# Side-chain changes in a minibinder against a PTS sugar transporter subunit IIA

The starting design was a three-helix, 66-residue minibinder modelled against subunit IIA of a bacterial PTS sugar transporter.

Target: MVSIRECVSRDLIFIKNEVPSKEKALDFLCSRIADFKKTEAAFLREAVLERESKISTGIGLGIAVPHGRLPGWGETTLSILLLRKPVEYDALDNKPVRLILLFISDRDKPCDHINLLSRISYILSEEDNLESLLKSETPEELYKSFIEYSTQV

Starting design: NKEERLEKLFENDDPDLLEKEIKEFFAEKFSNFFEKAEKYKNKELDEEVEKTFKNLFKIVLEDLKS

Modelled complex:
């Protein structure tokens, strides 16, 4: 089973004031993961956009969980973007998004990304979890809060 | 507990059993949310969290079928 701590690196946690569009937010995170994994961002962007076209991953409460699967990827890699100013995302609740949890998983390990999605539900299990994440002032604070709230039982 | 069973099922890679256990996991989390919502008396927030949880589950179900 993939530990959530193994999926996320402090180097992939970002806080920005704003982004120009949903597409630019996804491009940014895909580029950061691609640089981190030393591969081509276009592969990540294509996989993420293909999945996004099926059902928008903007789930509500300002949260989006864009993701893609690539062959040979290995361990799931998560990058987090927190926005001070929300971005339009075509979310399922028709509201803009502030917290983007983008991840890439191995196509040959089909349960890994489902496990991560299931763990994100722990954030929703306590009323104050999301509020605390959104109030994070530094990437380190955001990282620590995310780990704490996504592993609660 | 349910979380430990899910972790073992992810290792098993049996999609039918995994779907069943994921549905039960989400049903349990949904029931716990309903209990807390009555205590907090914030119906508008509670509805938004409920919809978000259902949307997350919808995304999980779509991924299980692809």

Helix 3 formed most of the interface, running along the target's I55–L61 loop and C111–S125 helix, while helices 1 and 2 leaned on that same target helix. All structures and outcomes were computed, and none was measured experimentally. Each variant was made from the current lead, initially the starting design, and compared with it. Residues belong to the binder unless assigned to the target.

## L45->K / F53->L / E62->Y

L45 lay against target E127, F53 against target S121 and L124, and E62 against target I55. The variant ranked higher and became the current lead. K45 only grazed its partner, L53 kept both contacts, and Y62 spread across target R51, K54 and I55. An aromatic ring plausibly suits these long side chains, although its contribution was not isolated.

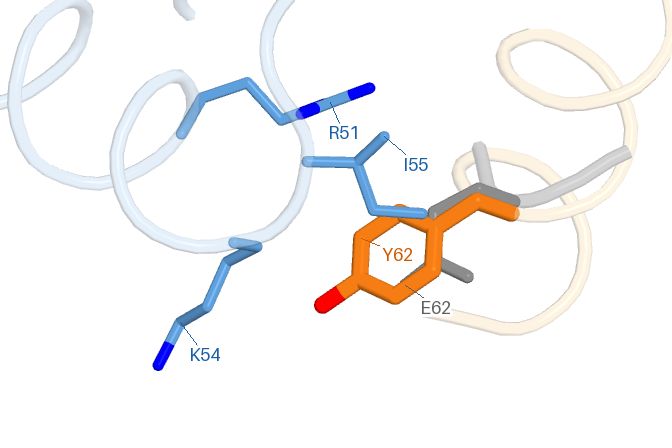
E62->Y beside target R51, K54 and I55, with the old side chain gray, the new one orange and target residues blue. In every panel, a dashed line is a polar contact in that particular model; the text counts only contacts that most of the models share.

## K29->L / T52->V

K29 touched target Y122, and T52 touched target I59, G60, L61 and L124. Predicted affinity was higher, and both changes were kept. L29 covered target S121 and Y122, while V52 retained the three loop contacts. Both replacements are nonpolar, which may suit these largely hydrophobic patches.

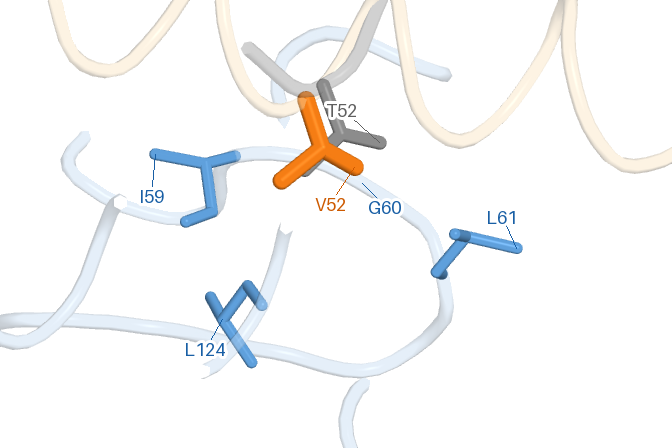
T52->V with target I59, G60, L61 and L124.

## I59->S

The binder's I59, in helix 3, rested on target T57. Serine was predicted to diminish binding and was dropped. It formed a hydrogen bond to target R51, which apparently did not repay the lost packing.

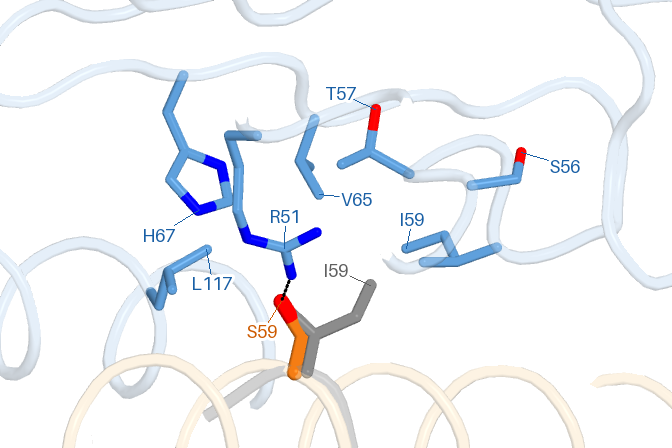
Binder I59->S among target residues including R51 and T57.

## F25->L

In helix 2, F25 spanned target S118 and Y122. The variant ranked lower. L25 reached only target Y122, and L53 lost contact with target S121, suggesting that the larger ring helped seat the binder along this helix.

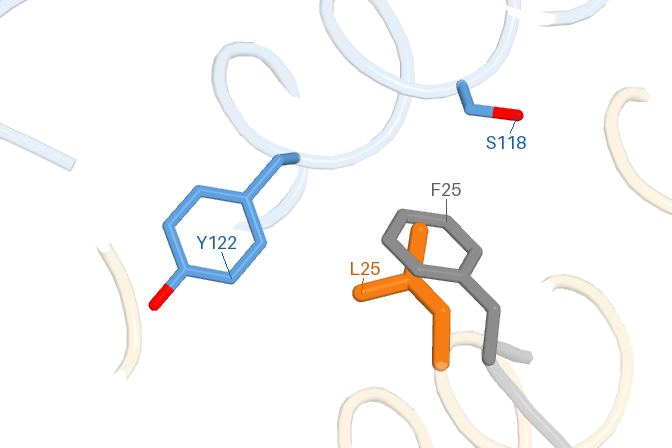
F25->L with target S118 and Y122.

## K2->L / L9->I / V49->I / K58->R

K2 had no stable contact, L9 brushed target N115, V49 touched target E127, and K58 touched target I55. Together the changes were predicted to boost binding, and all were carried forward. L2 reached target Y122 and I49 stayed on target E127, whereas I9 had no lasting partner and R58 only grazed target L92. The new packing on tyrosine may have helped, but the effects could not be separated.

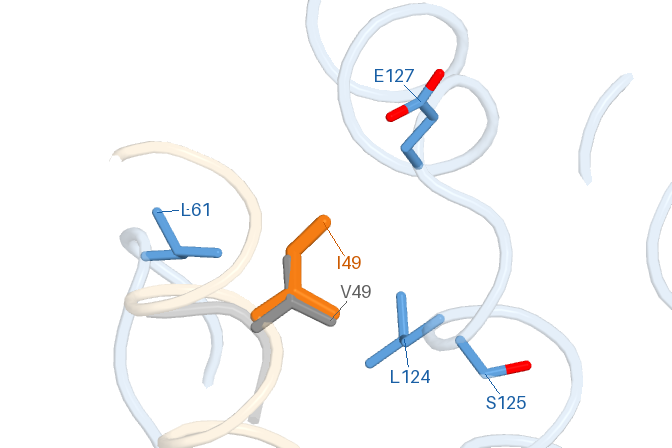
V49->I near target L61, L124, S125 and E127.

## F33->Y / L53->E

F33 skimmed target S125, and L53 sat on target S121 and S125. Predicted affinity was far lower. Y33 settled on target S125, but E53 made only marginal contacts, and I22 and L29 lost their packing. The cost of placing a carboxylate in a packed interface is a likely explanation.

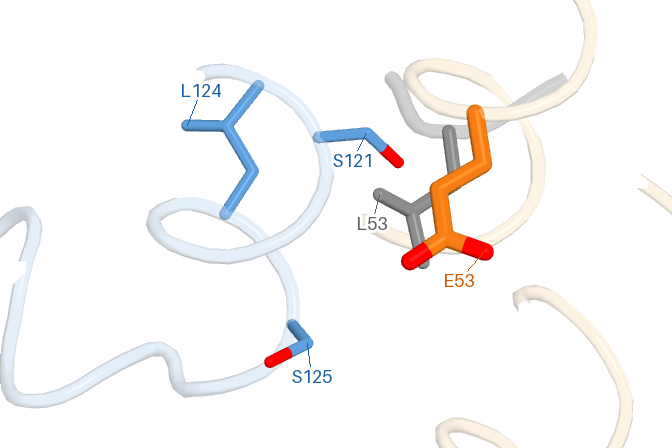
L53->E facing target S121, L124 and S125.

## L6->H / F10->S / I59->F

In helix 1, L6 contacted target S118 and R119, and F10 contacted target C111, I114 and N115; binder I59 lay on target T57. This combination ranked lower. H6 kept its partners, S10 touched target M1 instead, and F59 reached target I55, T57, I59, V65 and L92. K45 also lost a salt bridge to target E131. A more polar helix 1 may have outweighed the ring's broader contact, or the ring itself may have fitted poorly.

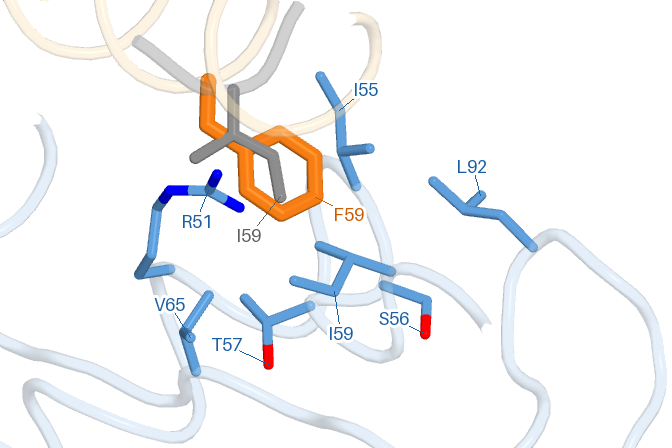
Binder I59->F amid target residues including I55, T57, I59, V65 and L92.

## L64->W

Near the end of helix 3, L64 touched target I114. Tryptophan gave a lower predicted affinity. It kept that contact, but F10 and L18 came away from target C111, and F10 also left target I114. The bulky indole probably displaced its neighbours.

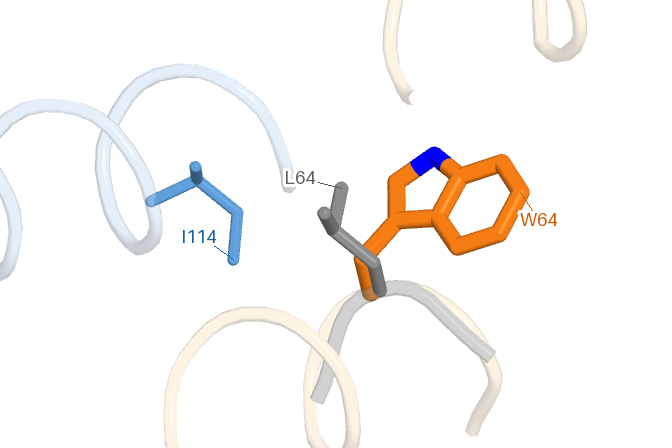
L64->W beside target I114.

## V60->A / S66->N

V60 rested on target I114 and L117, and the terminal S66 grazed target R69. The ranking was essentially unchanged, so the current lead stayed. Both new residues touched those partners only lightly. F10 lost packing while L6 and I9 gained contacts, possibly balancing the account.

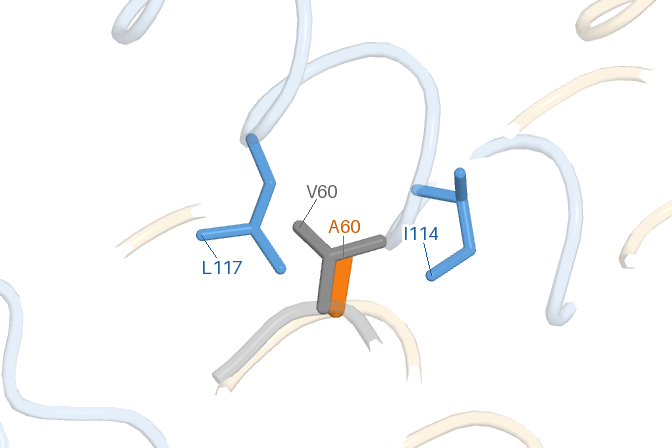
V60->A with target I114 and L117.

## E3->S / V60->Y

E3 lay against target V153, and V60 against target I114 and L117. The pair was predicted to diminish binding sharply. S3 kept its contact, but Y60 no longer met target L117, and L64 lost target I114. Tyrosine was probably too large for a site that had tolerated alanine.

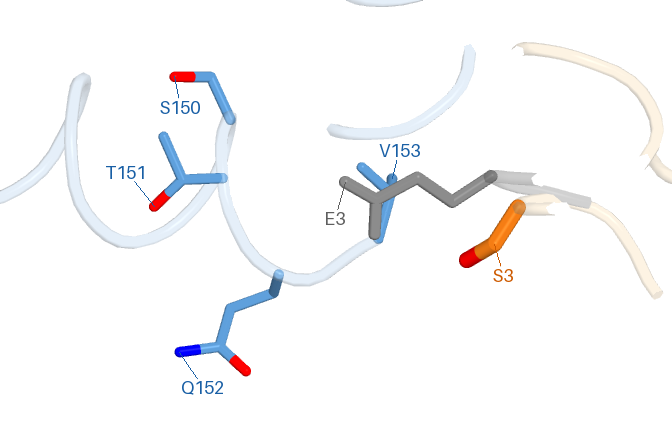
E3->S near target S150, T151, Q152 and V153.

## F10->G / D16->E / L56->M

F10 covered target C111, I114 and N115, D16 had no stable partner, and L56 contacted target I59, V65 and S121. The variant ranked higher and replaced the current lead. G10 gave up nearly all contact and E16 remained unengaged, while M56 additionally reached target L117 and I120. Flexible methionine may have filled this hydrophobic pocket better, though it was never tested alone.

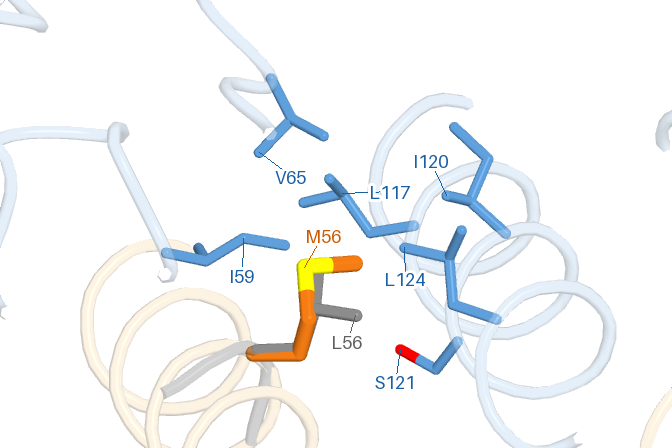
L56->M with target I59, V65, L117, I120, S121 and L124.

## E3->I / N42->A

E3 touched target V153, and the loop residue N42 brushed target E127. Predicted affinity hardly moved, and neither change was kept. I3 skimmed target Y122 and Q152, and A42 had no lasting contact, consistent with both positions being peripheral.

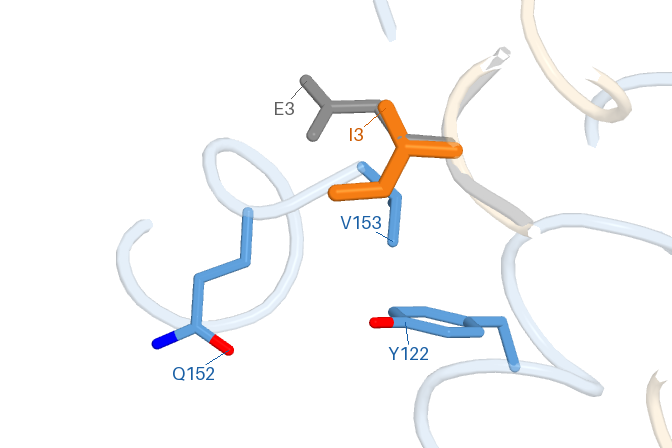
E3->I near target Y122, Q152 and V153.

## V60->P

V60 faced target I114 and L117 from within helix 3. The proline variant ranked far lower. It could not be placed reliably on the target, probably because proline lacks the backbone NH needed for helical hydrogen bonding and disturbed the main interface helix.

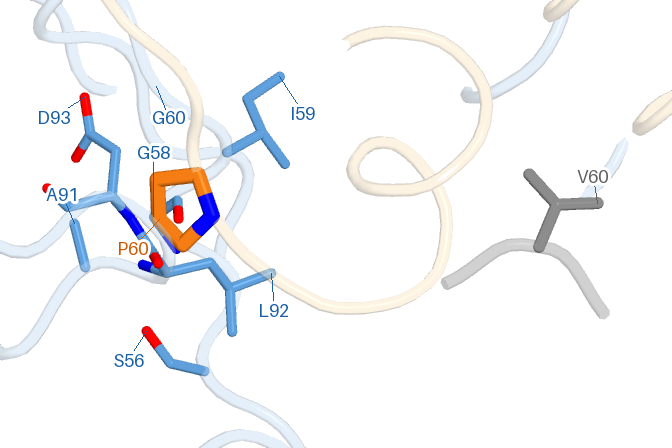
V60->P overlaid on the current lead's pose, with target residues including S56, I59 and L92.

## F25->Y / E48->Y / V52->L / M56->R

F25 touched target S118, E48 touched target L61, and V52 lay along target I59–L61. M56 occupied the pocket around target V65, L117 and I120. Predicted affinity was lower. Y25 kept only faint contacts and L52 lost target I59. Y48 hydrogen-bonded to target L61 and D93, and R56 to target I59 and S121, but arginine missed the pocket's other hydrophobic residues. The new polar bonds seemingly did not compensate for lost packing.

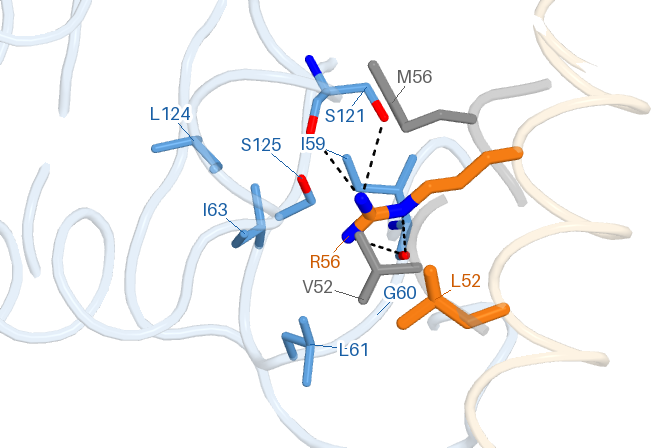
M56->R / V52->L with target residues including I59, G60, L61 and S121.

## I22->T

I22, in helix 2, rested on target I114. Threonine was predicted to boost binding and was carried forward. It kept the same partner, while I9 and L18 also reached target I114, L18 gained target P110, and helix 1 lost backbone hydrogen bonds to target N115. The smaller side chain may have let its neighbours settle closer.

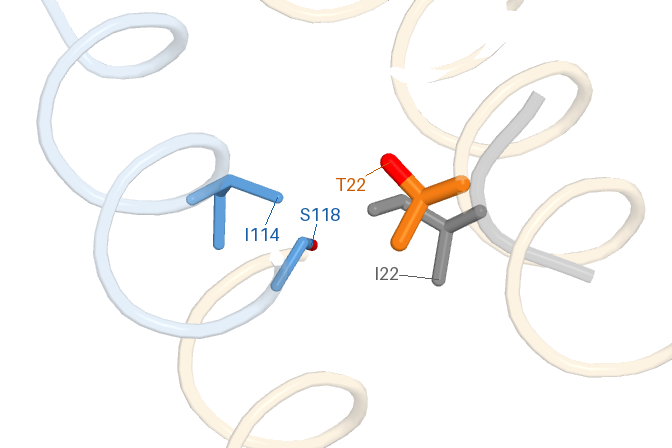
I22->T beside target I114 and S118.

## D46->Y / E48->R / R58->K / D63->Y

D46 sat near the like-charged target E127, E48 touched target L61, and R58 grazed target I55 and L92. D63 formed a salt bridge with target R51 and hydrogen bonds with target H67, H113 and, through its backbone, R69. The variant ranked far lower. Y46 and K58 made little or no contact, and R48 stayed on target L61. Y63 packed broadly and hydrogen-bonded to target R51 and H67, but lacked the salt bridge. Losing that charge in a basic site was a plausible cause.

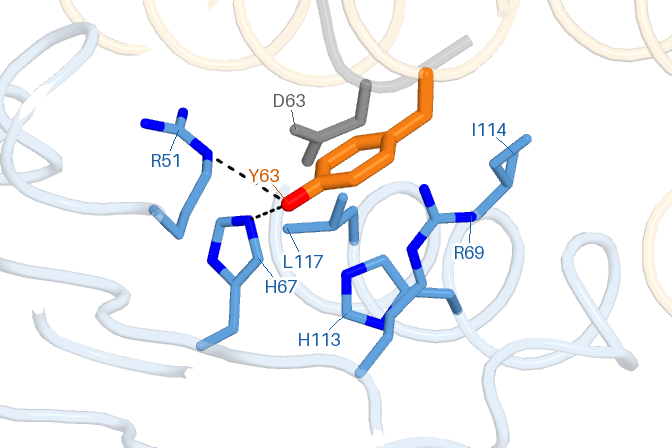
D63->Y among target R51, H67, R69, H113, I114 and L117.

## L18->P / L29->M / D63->S

L18 contacted target P110, C111 and I114, L29 contacted target S121 and Y122, and D63 held the polar network around target R51. These changes were predicted to diminish binding greatly. No dependable binding geometry emerged, so contacts could not explain the result. Proline in helix 2 and loss of the carboxylate were both possible causes.

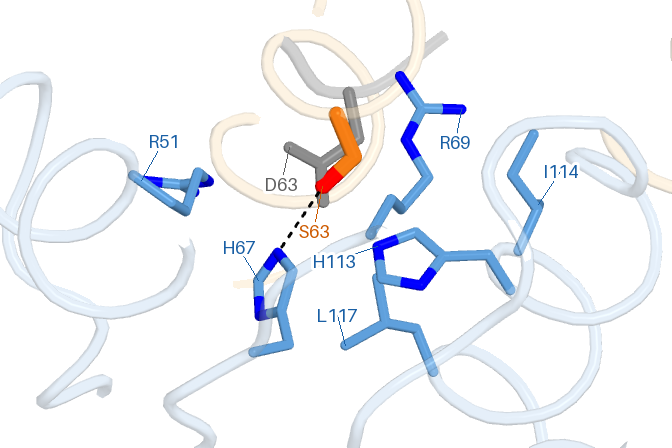
D63->S with target residues including R51, H67, R69 and H113.

## K8->A

K8, in helix 1, made no persistent contact with the target. The variant ranked about level with the current lead and was not adopted. A8 was equally unengaged, suggesting that this side chain mattered little to the interface.

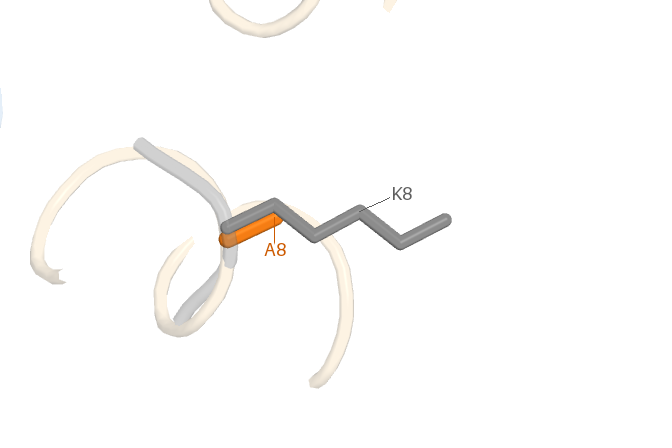
K8->A, with no target residue near enough to draw.

## F26->L / K36->D / K45->Y / Y62->F

F26 lay on target S118 and S121, K36 formed a salt bridge with target E126, K45 touched target E127, and Y62 covered target R51, K54 and I55. Predicted affinity was much lower. F62 kept its partners and Y45 added a hydrogen bond to the backbone of target E127, but L26 lost contact and D36 faced a like charge. Lost aromatic packing and charge repulsion were the likeliest contributors.

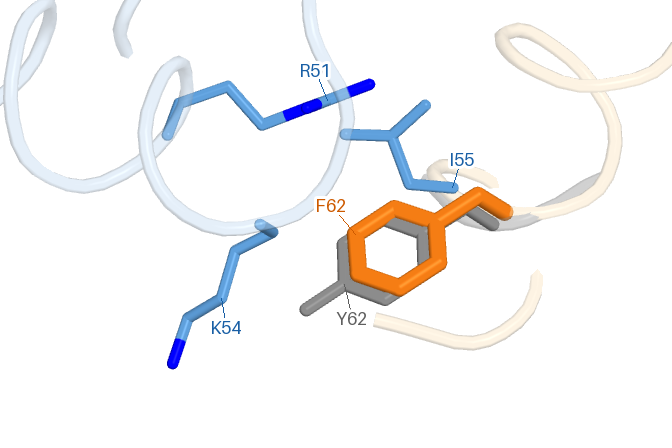
Y62->F beside target R51, K54 and I55.

## The final design and what the target favors

The best design was the lead that emerged from I22->T. It ranked far higher than the start, and its interface was predicted with confidence. It also carried K2->L / L9->I / F10->G / D16->E / K29->L / L45->K / V49->I / T52->V / F53->L / L56->M / K58->R / E62->Y.

Final design: NLEERLEKIGENDDPELLEKETKEFFAELFSNFFEKAEKYKNKEKDEEIEKVLKNMFRIVLYDLKS

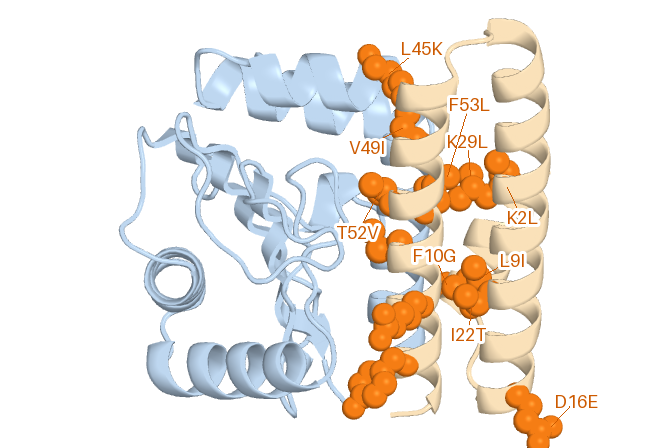
The final complex, with the target pale blue, the binder pale orange and side chains that differ from the start as orange spheres.

The predictions favor a nonpolar face on helix 3, with V52, L53, M56, I59 and V60 set against the target's I55–L61 loop and the helix bearing target L117 and S121. On helix 2 they favor phenylalanine at 25 and probably 26, leucine at 29, and the smaller threonine at 22. Around this core, the preferred design has an aromatic ring at 62, N55 bonded to the backbone of target I59, K36 opposite target E126, and D63 among target R51, H67 and H113. Many of these preferences come from combined changes, so the evidence is most direct at positions 22, 25, 59, 60 and 64.

The predictions disfavor proline in the interface helices, serine at 59 and bulky rings at 64 and probably 60. Grouped changes also argue against charge at 53 or 56, an acid at 36, and removal of the carboxylate at 63. Overall, they favor side chains sized to preserve existing packing over ones that add hydrogen bonds at its expense.